# Tuning a nanobody against TusB

The target is the sulfurtransferase complex subunit TusB from a Candidatus Bathyarchaeota archaeon.

Target sequence: MKYLLIVSRILNGDFSKLILKLINECELKIYLVGDGVYNIKMVRIPFFTACRNDLEMRGVKADGLSSEEFYDRLVWDLMEWCDKVVFI

The binder is a nanobody (VHH), starting from: QVQLVESGGGLVQPGGSLRLSCAASGFTFSRSDFNWYRQVPGQGLEWVTSIKADGSTEYADSVKGRFTVSRDNPKSTVSLQMNSLKPEDTGVYYCMAITPRDPTVGHWGQGTQVTVSS

Backbone model:
């Protein structure tokens, strides 16, 4: 099962619990948008994908993709890679 | 197909030591990065340590000086030496790999239980 997790808000500790719940049952890709980029500090997850514009606007230090590349990859994963998507 | 199998967990007294192993198969081990995570009872997933393909390491502040991560590329094994164990180190320890084929996917083992108790 391939899960695509898209996070747009701060989960306040629930982020690491959500990841723990998913890691035993699926392959997981994580996209962080908007305020969702603040979750990077909750648990160190090196395989997330973040929008550079959202990171810079919020002063969050991490590697991010340009908006064009970020949304191109997100659309590909939605259309071709994932079996299920979770928006939070 | 990617497989990670953790082993070496068990029950140990405070101040004791354990050595965890993560046996990997189904991908190019020498080009992959590895991480150890733990799940503490009643809490979520916590990052413990990383070892990159180039051998560089990083540790969470809570384990620095007590834990040592290493890799053996010929044996496709990552090890975690845990010394001076404390009750707060109790948890399920997971090995995670990031492969060069798709660095946006984390590959996880099933975990091994570590219990530090009198």
């Amino acid at each position: 099962m391939k899960y695509l997790l898209i996070v747009s808000r701060i989960l306040n500790g629930d982020f690491s619990k959500l990841i723990l719940k998913l890691i035993n049952e699926c392959e997981l890709k994580i996209y962080l948008v908007g305020d969702g980029v603040y979750n990077i500090k909750m648990v160190r997850i090196p395989f997330f994908t973040a929008c550079r514009n959202d990171l810079e606007m919020r002063g969050v230090k991490a590697d991010g993709l340009s908006s064009e590349e970020f949304y191109d990859r997100l659309v590909w994963d939605l259309m071709e890679w994932c079996d299920k998507v979770v928006f939070i | 197909q990617v497989q990670l199998v953790e082993s070496g967990g068990g029950l140990v007294q405070p101040g004791g030591s354990l050595r965890l192993s993560c046996a990997a198969s189904g991908f190019t081990f020498s080009r992959s990065d590895f991480n150890w995570y733990r799940q503490v009872p009643g809490q979520g997933l916590e990052w413990v340590t990383s070892i990159k393909a180039d051998g560089s390491t990083e540790y969470a502040d809570s384990v620095k000086g007590r834990f040592t991560v290493s890799r053996d590329n010929p044996k496709s094994t990552v090890s975690l030496q845990m010394n001076s164990l404390k009750p707060e180190d109790t948890g399920v320890y997971y090995c995670m790999a990031i492969t060069p084929r798709d660095p946006t996917v984390g590959h996880w083992g099933q975990g091994t239980q570590v219990t530090v108790s009198s």

The site on TusB spans a helix bearing L20 and I23, a strand running through E27, L28 and K29, and a loop containing R44, P46 and F47. The nanobody meets it with framework residues, CDR2 and CDR3. Numbering is sequential along each chain and follows no antibody scheme.

Every structure and binding change here is computed, with nothing measured. Each step swaps binder residues in the reference, the best design so far, and is compared with it.

## Step 1: S32G + R101E

Neither S32 in CDR1 nor R101 in CDR3 holds a lasting contact with TusB. What is the expected outcome of S32G + R101E?

Prediction: Probably improved binding, and this becomes the reference. The new residues also stay off the target, so contacts don't explain the gain.

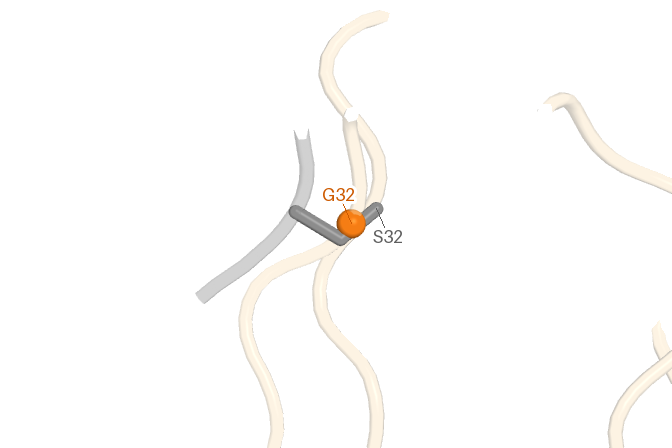
S32G, with no target residue near enough to draw; close-ups show old side chains in gray, new ones in orange and target residues in blue. The close-ups each come from a single predicted structure, whose polar contacts are dashed; the text follows the consensus of the predictions, so the two can differ.

## Step 2: S50T + V105G

S50 in CDR2 grazes target R44, while V105 in CDR3 rests against target E27, K29 and W81. If only gains count, does S50T + V105G qualify?

Prediction: It doesn't; binding falls sharply. No reliable complex emerges. Removing valine's packing is a plausible cause, though the threonine could contribute.

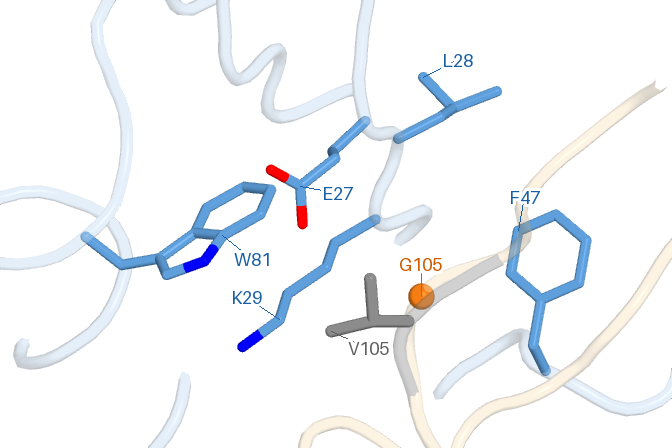
V105G beside target E27, L28, K29, F47 and W81.

## Step 3: S50E

Binder S50 still only brushes target R44. Does S50E make the association less stable?

Prediction: No, it becomes more stable, and we keep the swap. E50 forms a salt bridge with R44, and binder Q110 gains a hydrogen bond to target E25. Glutamate likely supplies the reach and charge that serine lacks.

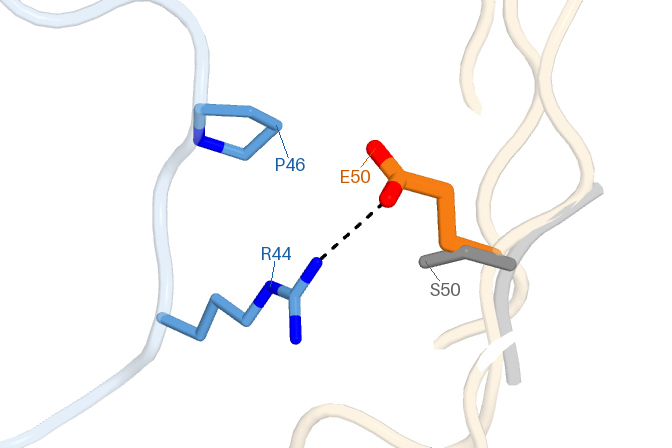
S50E with target R44 and P46.

## Step 4: M96Y + I98F

In CDR3, M96 and I98 both lie against target P46 and F47. Does M96Y + I98F tend to improve or spoil binding?

Prediction: It spoils it badly. The variant has no dependable pose. Rigid rings may be too bulky here, but neither swap can be singled out.

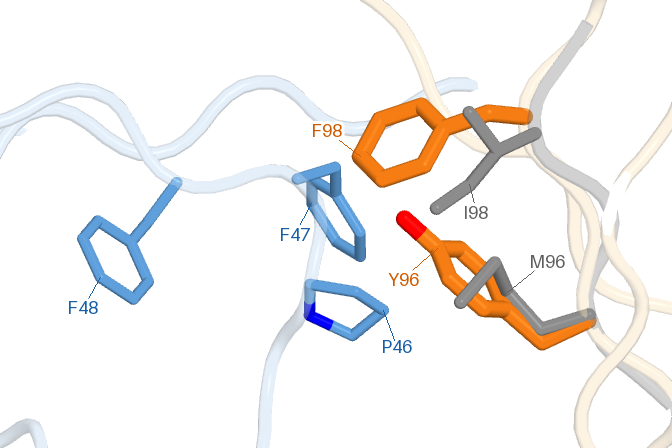
M96Y + I98F laid onto the earlier pose, with target P46, F47 and F48.

## Step 5: I98R

Binder I98 covers the nonpolar rings of target P46 and F47. What should we expect from I98R?

Prediction: Probably much weaker binding. Arginine still touches both rings, but binder L45 and Y94 lose target I23, and V105 loses target E27. A long, charged side chain seems to fit this greasy patch poorly.

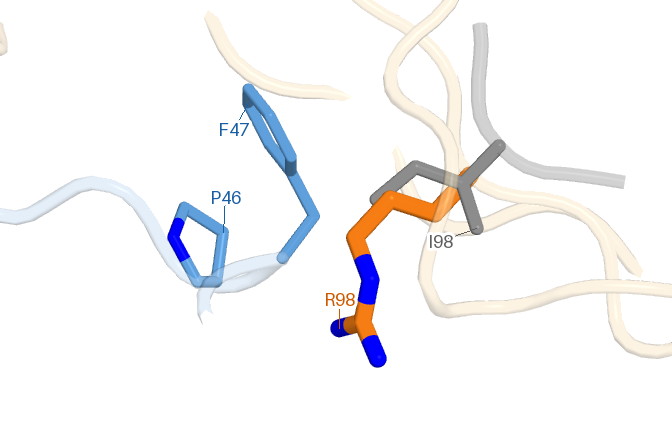
I98R against target P46 and F47.

## Step 6: D102G

D102 in CDR3 forms a salt bridge with target K29. Does D102G make the cut as an improvement?

Prediction: No, binding drops steeply. The binder's placement becomes uncertain. Glycine removes the charge and adds flexibility, so the bridge may be anchoring the loop.

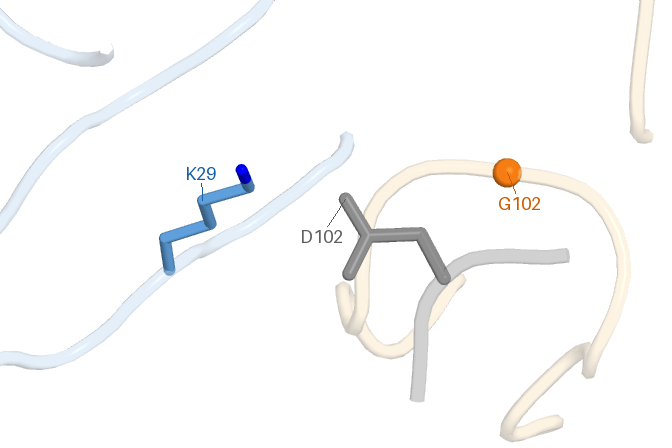
D102G laid onto the earlier pose, with target K29.

## Step 7: N35I + G106N

N35 in CDR1 skims target P46, and G106 in CDR3 makes a backbone hydrogen bond with target L28. Does N35I + G106N destabilize the association?

Prediction: Yes, greatly. No convincing pose remains. Asparagine may crowd the backbone pairing, although N35I could equally be responsible.

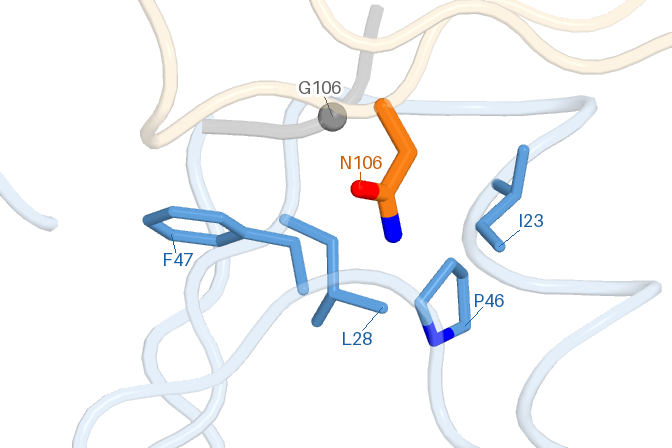
G106N near target I23, L28, P46 and F47.

## Step 8: V105F

Binder V105 sits against target E27, K29 and W81. Would V105F help or hurt binding?

Prediction: It hurts a great deal. The ring keeps those contacts and adds target L28, but binder G106 loses its backbone bond to L28, H107 leaves target E27, and Q110 releases target E25. The extra bulk probably pries neighboring residues away.

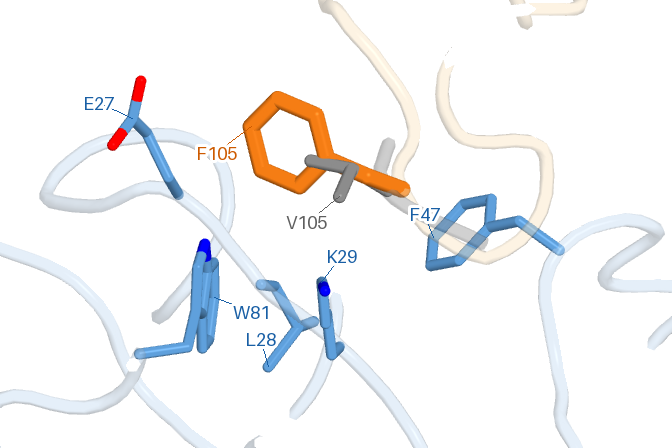
V105F among target E27, L28, K29, F47 and W81.

## Step 9: D102G + T104I

Binder D102 pairs with target K29, while T104 in CDR3 lightly touches target L28, K29, F47 and T49. What is the likely result of D102G + T104I?

Prediction: Probably greatly diminished binding. There is again no trustworthy pose. D102G does this alone, so we learn only that isoleucine doesn't rescue it.

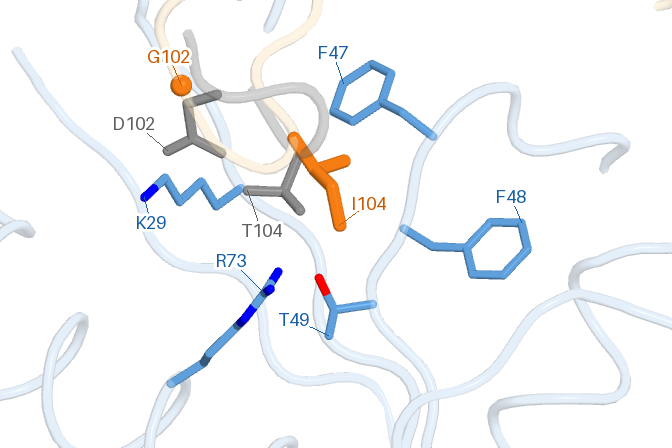
D102G + T104I with target K29, F47, F48, T49 and R73.

## Step 10: D102R

Binder D102's partner, target K29, lies near the acidic E27. Does D102R qualify as a gain?

Prediction: It doesn't; binding goes far down. Arginine bridges to E27 instead, while binder V105 loses target W81, and the G106 and Q110 hydrogen bonds disappear. Changing partners apparently pulls the loop out of place.

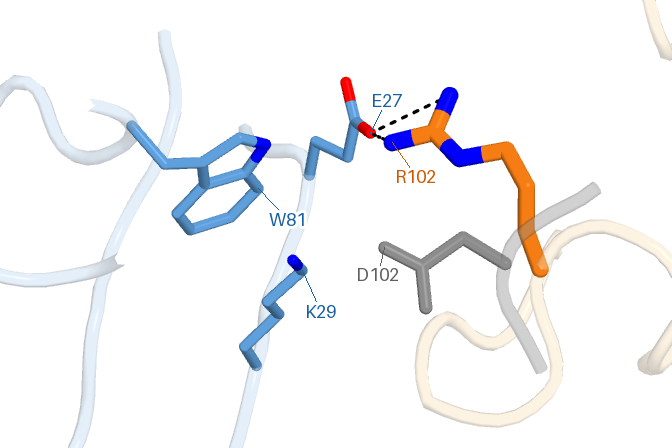
D102R with target E27, K29 and W81.

## Step 11: G106I

Binder G106 meets target L28 through backbone alone. Is the association less stable with G106I?

Prediction: Yes, much less. The backbone bond survives and isoleucine reaches target I30, but binder M96 and I98 both lose target F47. Binder T104 picks up F47, and Y37 trades target I45 for P46. The branched side chain seems to disrupt the hydrophobic packing.

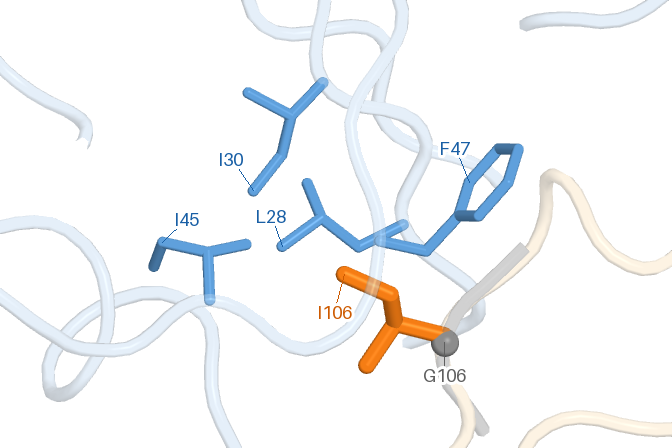
G106I with target L28, I30, I45 and F47.

## Step 12: G106S

The reference still has G106, bonded to the backbone of target L28. Does G106S tend to improve or spoil binding?

Prediction: It tends to improve it, giving a new reference. Serine keeps that bond, adds a side-chain hydrogen bond to L28's backbone, and nestles against target F47. Binder H107 gains a hydrogen bond to target E27, though Y37 loses target I45. A small hydroxyl-bearing side chain likely reinforces the pairing without crowding it.

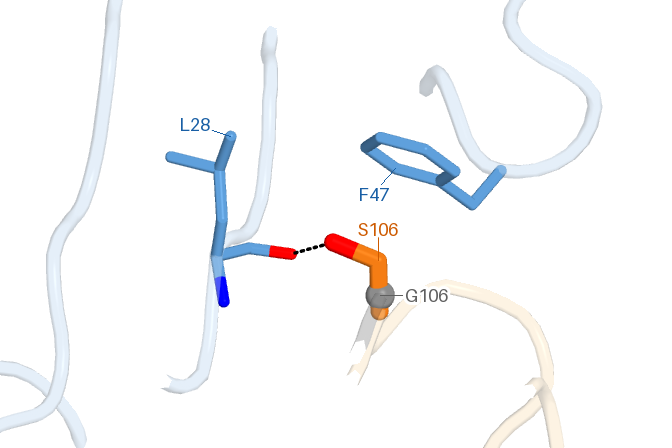
G106S with target L28 and F47.

## Step 13: T104S + V105N

Binder T104 grazes target L28, K29, F47, T49 and R73, and V105 contacts target E27, K29 and W81. What outcome is expected for T104S + V105N?

Prediction: Probably improved binding, so both swaps carry forward. N105 hydrogen-bonds to E27, as binder H107 stops doing so, and stays against K29 and W81. S104 remains peripheral. Asparagine may suit these charged neighbors at roughly valine's size, but the credit belongs to the pair.

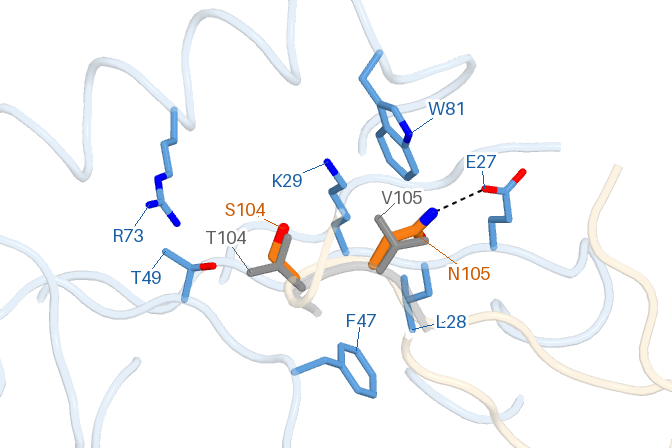
T104S + V105N with target E27, L28, K29, F47, T49, R73 and W81.

## Step 14: S106A

Binder S106 bonds to target L28 through backbone and hydroxyl, and touches target F47. Does S106A earn a place?

Prediction: No, binding falls a long way. Alanine keeps only the F47 contact. Backbone bonds from binder L45 to target S16 and binder W108 to target C26 also vanish. Perhaps a side chain here pays its way only when it can also bond to L28.

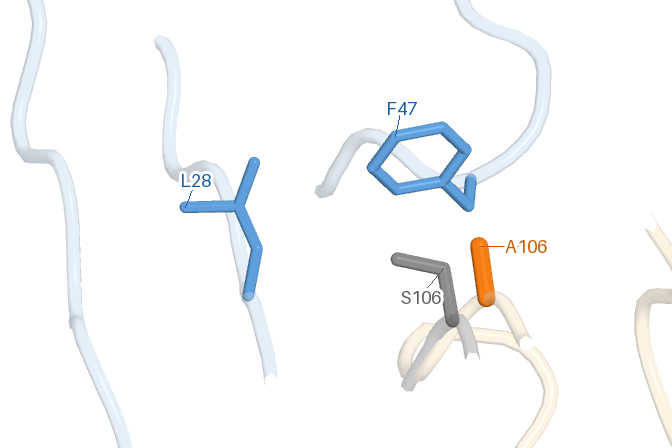
S106A with target L28 and F47.

## Step 15: E50W + P103I

Binder E50 bridges to target R44, and P103 in CDR3 brushes target F47. Does E50W + P103I loosen the association?

Prediction: Yes, severely. The complex cannot be modelled with confidence. Losing either the acid or proline's restraint on the loop could explain it.

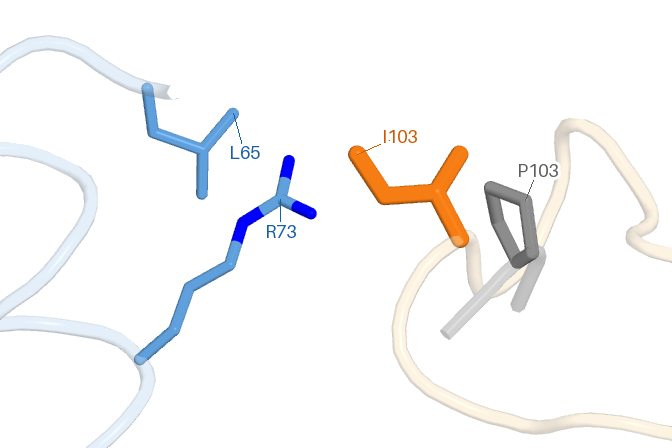
P103I near target L65 and R73.

## Step 16: E58Y + S104R

E58 in CDR2 also bridges to target R44, while binder S104 skims target L28, K29, F47 and T49. Does E58Y + S104R help or hurt?

Prediction: It seems to do neither, and the reference stands. Y58 only grazes R44, and R104 leans on T49, close to the like-charged target R73. E50 may satisfy R44 sufficiently, or the swaps may offset each other.

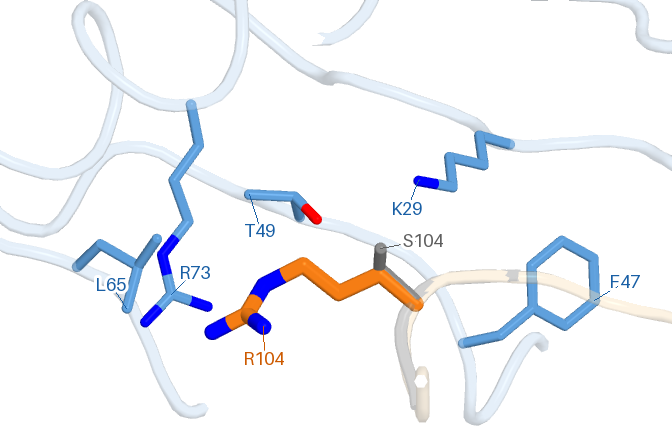
S104R with target K29, F47, T49, L65 and R73.

## Step 17: E50R + S104L

Binder E50 pairs with target R44, and S104 sits loosely by target K29 and T49. What should E50R + S104L do?

Prediction: Probably weaken binding greatly. The binder shifts, with R50 hydrogen-bonding to target N24 and L104 just reaching target S16. Binder Y37, L45 and M96 lose their links to target R44, S16 and P46, respectively. Repulsion between R50 and R44 is plausible, though leucine's role is unresolved.

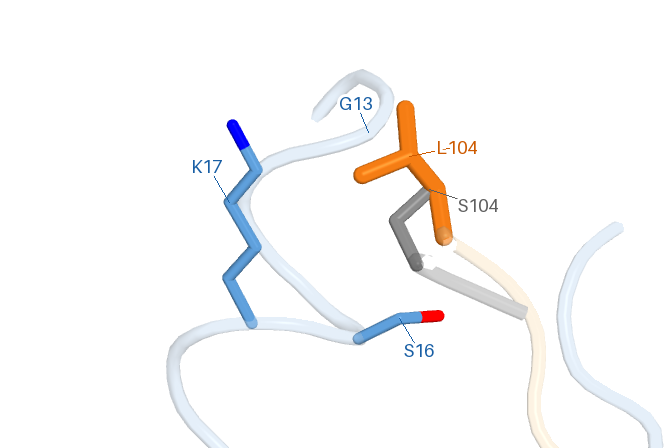
S104L with target G13, S16 and K17, the old binder laid onto the new pose.

## Step 18: D102N + S104T

Binder D102 holds target K29, with S104 lightly touching the surface nearby. Does D102N + S104T count as an improvement?

Prediction: It doesn't; binding goes down. N102 finds no lasting partner, and T104 makes only glancing contacts. The lost charge is the likely cause, consistent with the other swaps at 102, although this variant also undoes T104S.

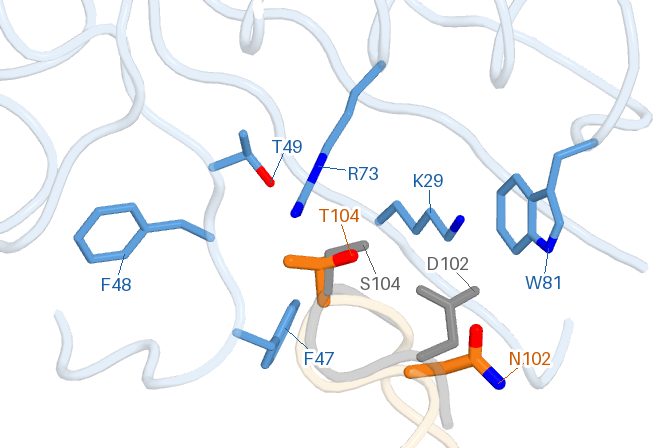
D102N + S104T with target K29, F47, F48, T49, R73 and W81.

## Step 19: E58D + S104N

Binder E58 bridges to target R44, and S104 has only faint contacts, including target T49. Does E58D + S104N make the association less stable?

Prediction: No, stability is about the same, so the reference stays. D58 keeps the bridge and rests against R44, N104 hydrogen-bonds to T49, and binder G109 gains a backbone bond with target E25. These additions bring no clear benefit, for reasons the contacts don't reveal.

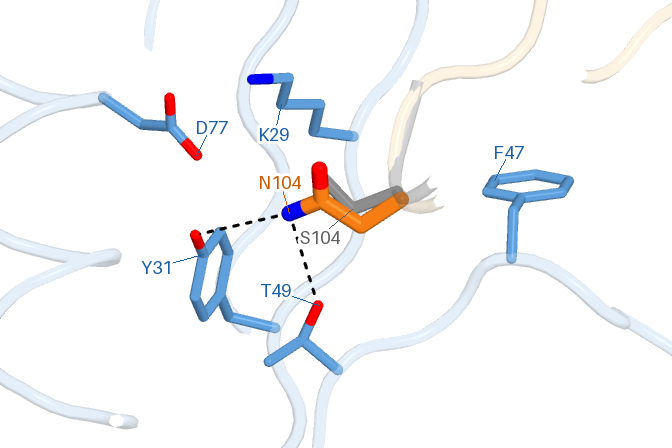
S104N with target K29, Y31, F47, T49 and D77.

## What TusB wants from a binder

The best design comes from step 13 and carries S32G + S50E + R101E + T104S + V105N + G106S. It is predicted to bind far better than the start, with a confidently modelled interface.

Final sequence: QVQLVESGGGLVQPGGSLRLSCAASGFTFSRGDFNWYRQVPGQGLEWVTEIKADGSTEYADSVKGRFTVSRDNPKSTVSLQMNSLKPEDTGVYYCMAITPEDPSNSHWGQGTQVTVSS

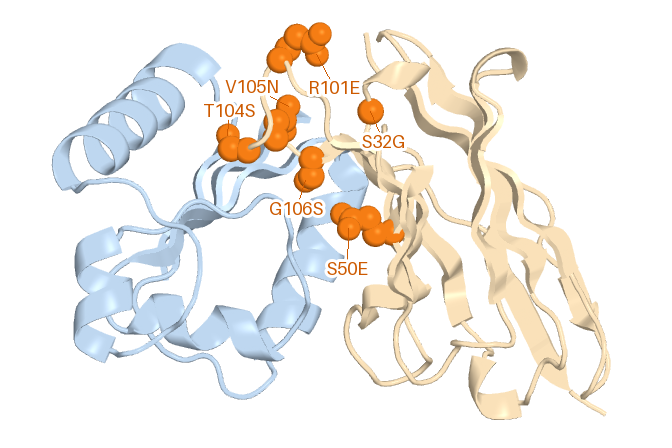
The final complex, with the target pale blue, the binder pale orange and side chains that differ from the start as orange spheres.

The predictions favor acids facing the target's basic residues: binder E50 at R44 and D102 at K29. Binder positions 58 and 104 look more forgiving, at least in the pairs tried.

Along the target strand, they favor compact polar side chains: serine at binder 106 bonding to L28, and asparagine at 105, alongside S104, bonding to E27. Over target P46 and F47, they favor the original nonpolar M96 and I98. The framework, never varied, completes the modelled interface: Y37 and W47 meet target R44, Q39, L45 and Y94 line the target helix, and W108 touches target I23, C26 and F47.

The predictions argue against removing or reversing the charge at binder 102, placing arginine at 98, adding an aromatic ring at 105, or using alanine or isoleucine at 106. Above all, avoid buying a new contact at the expense of the backbone pairing with target L28 or the packing around target F47.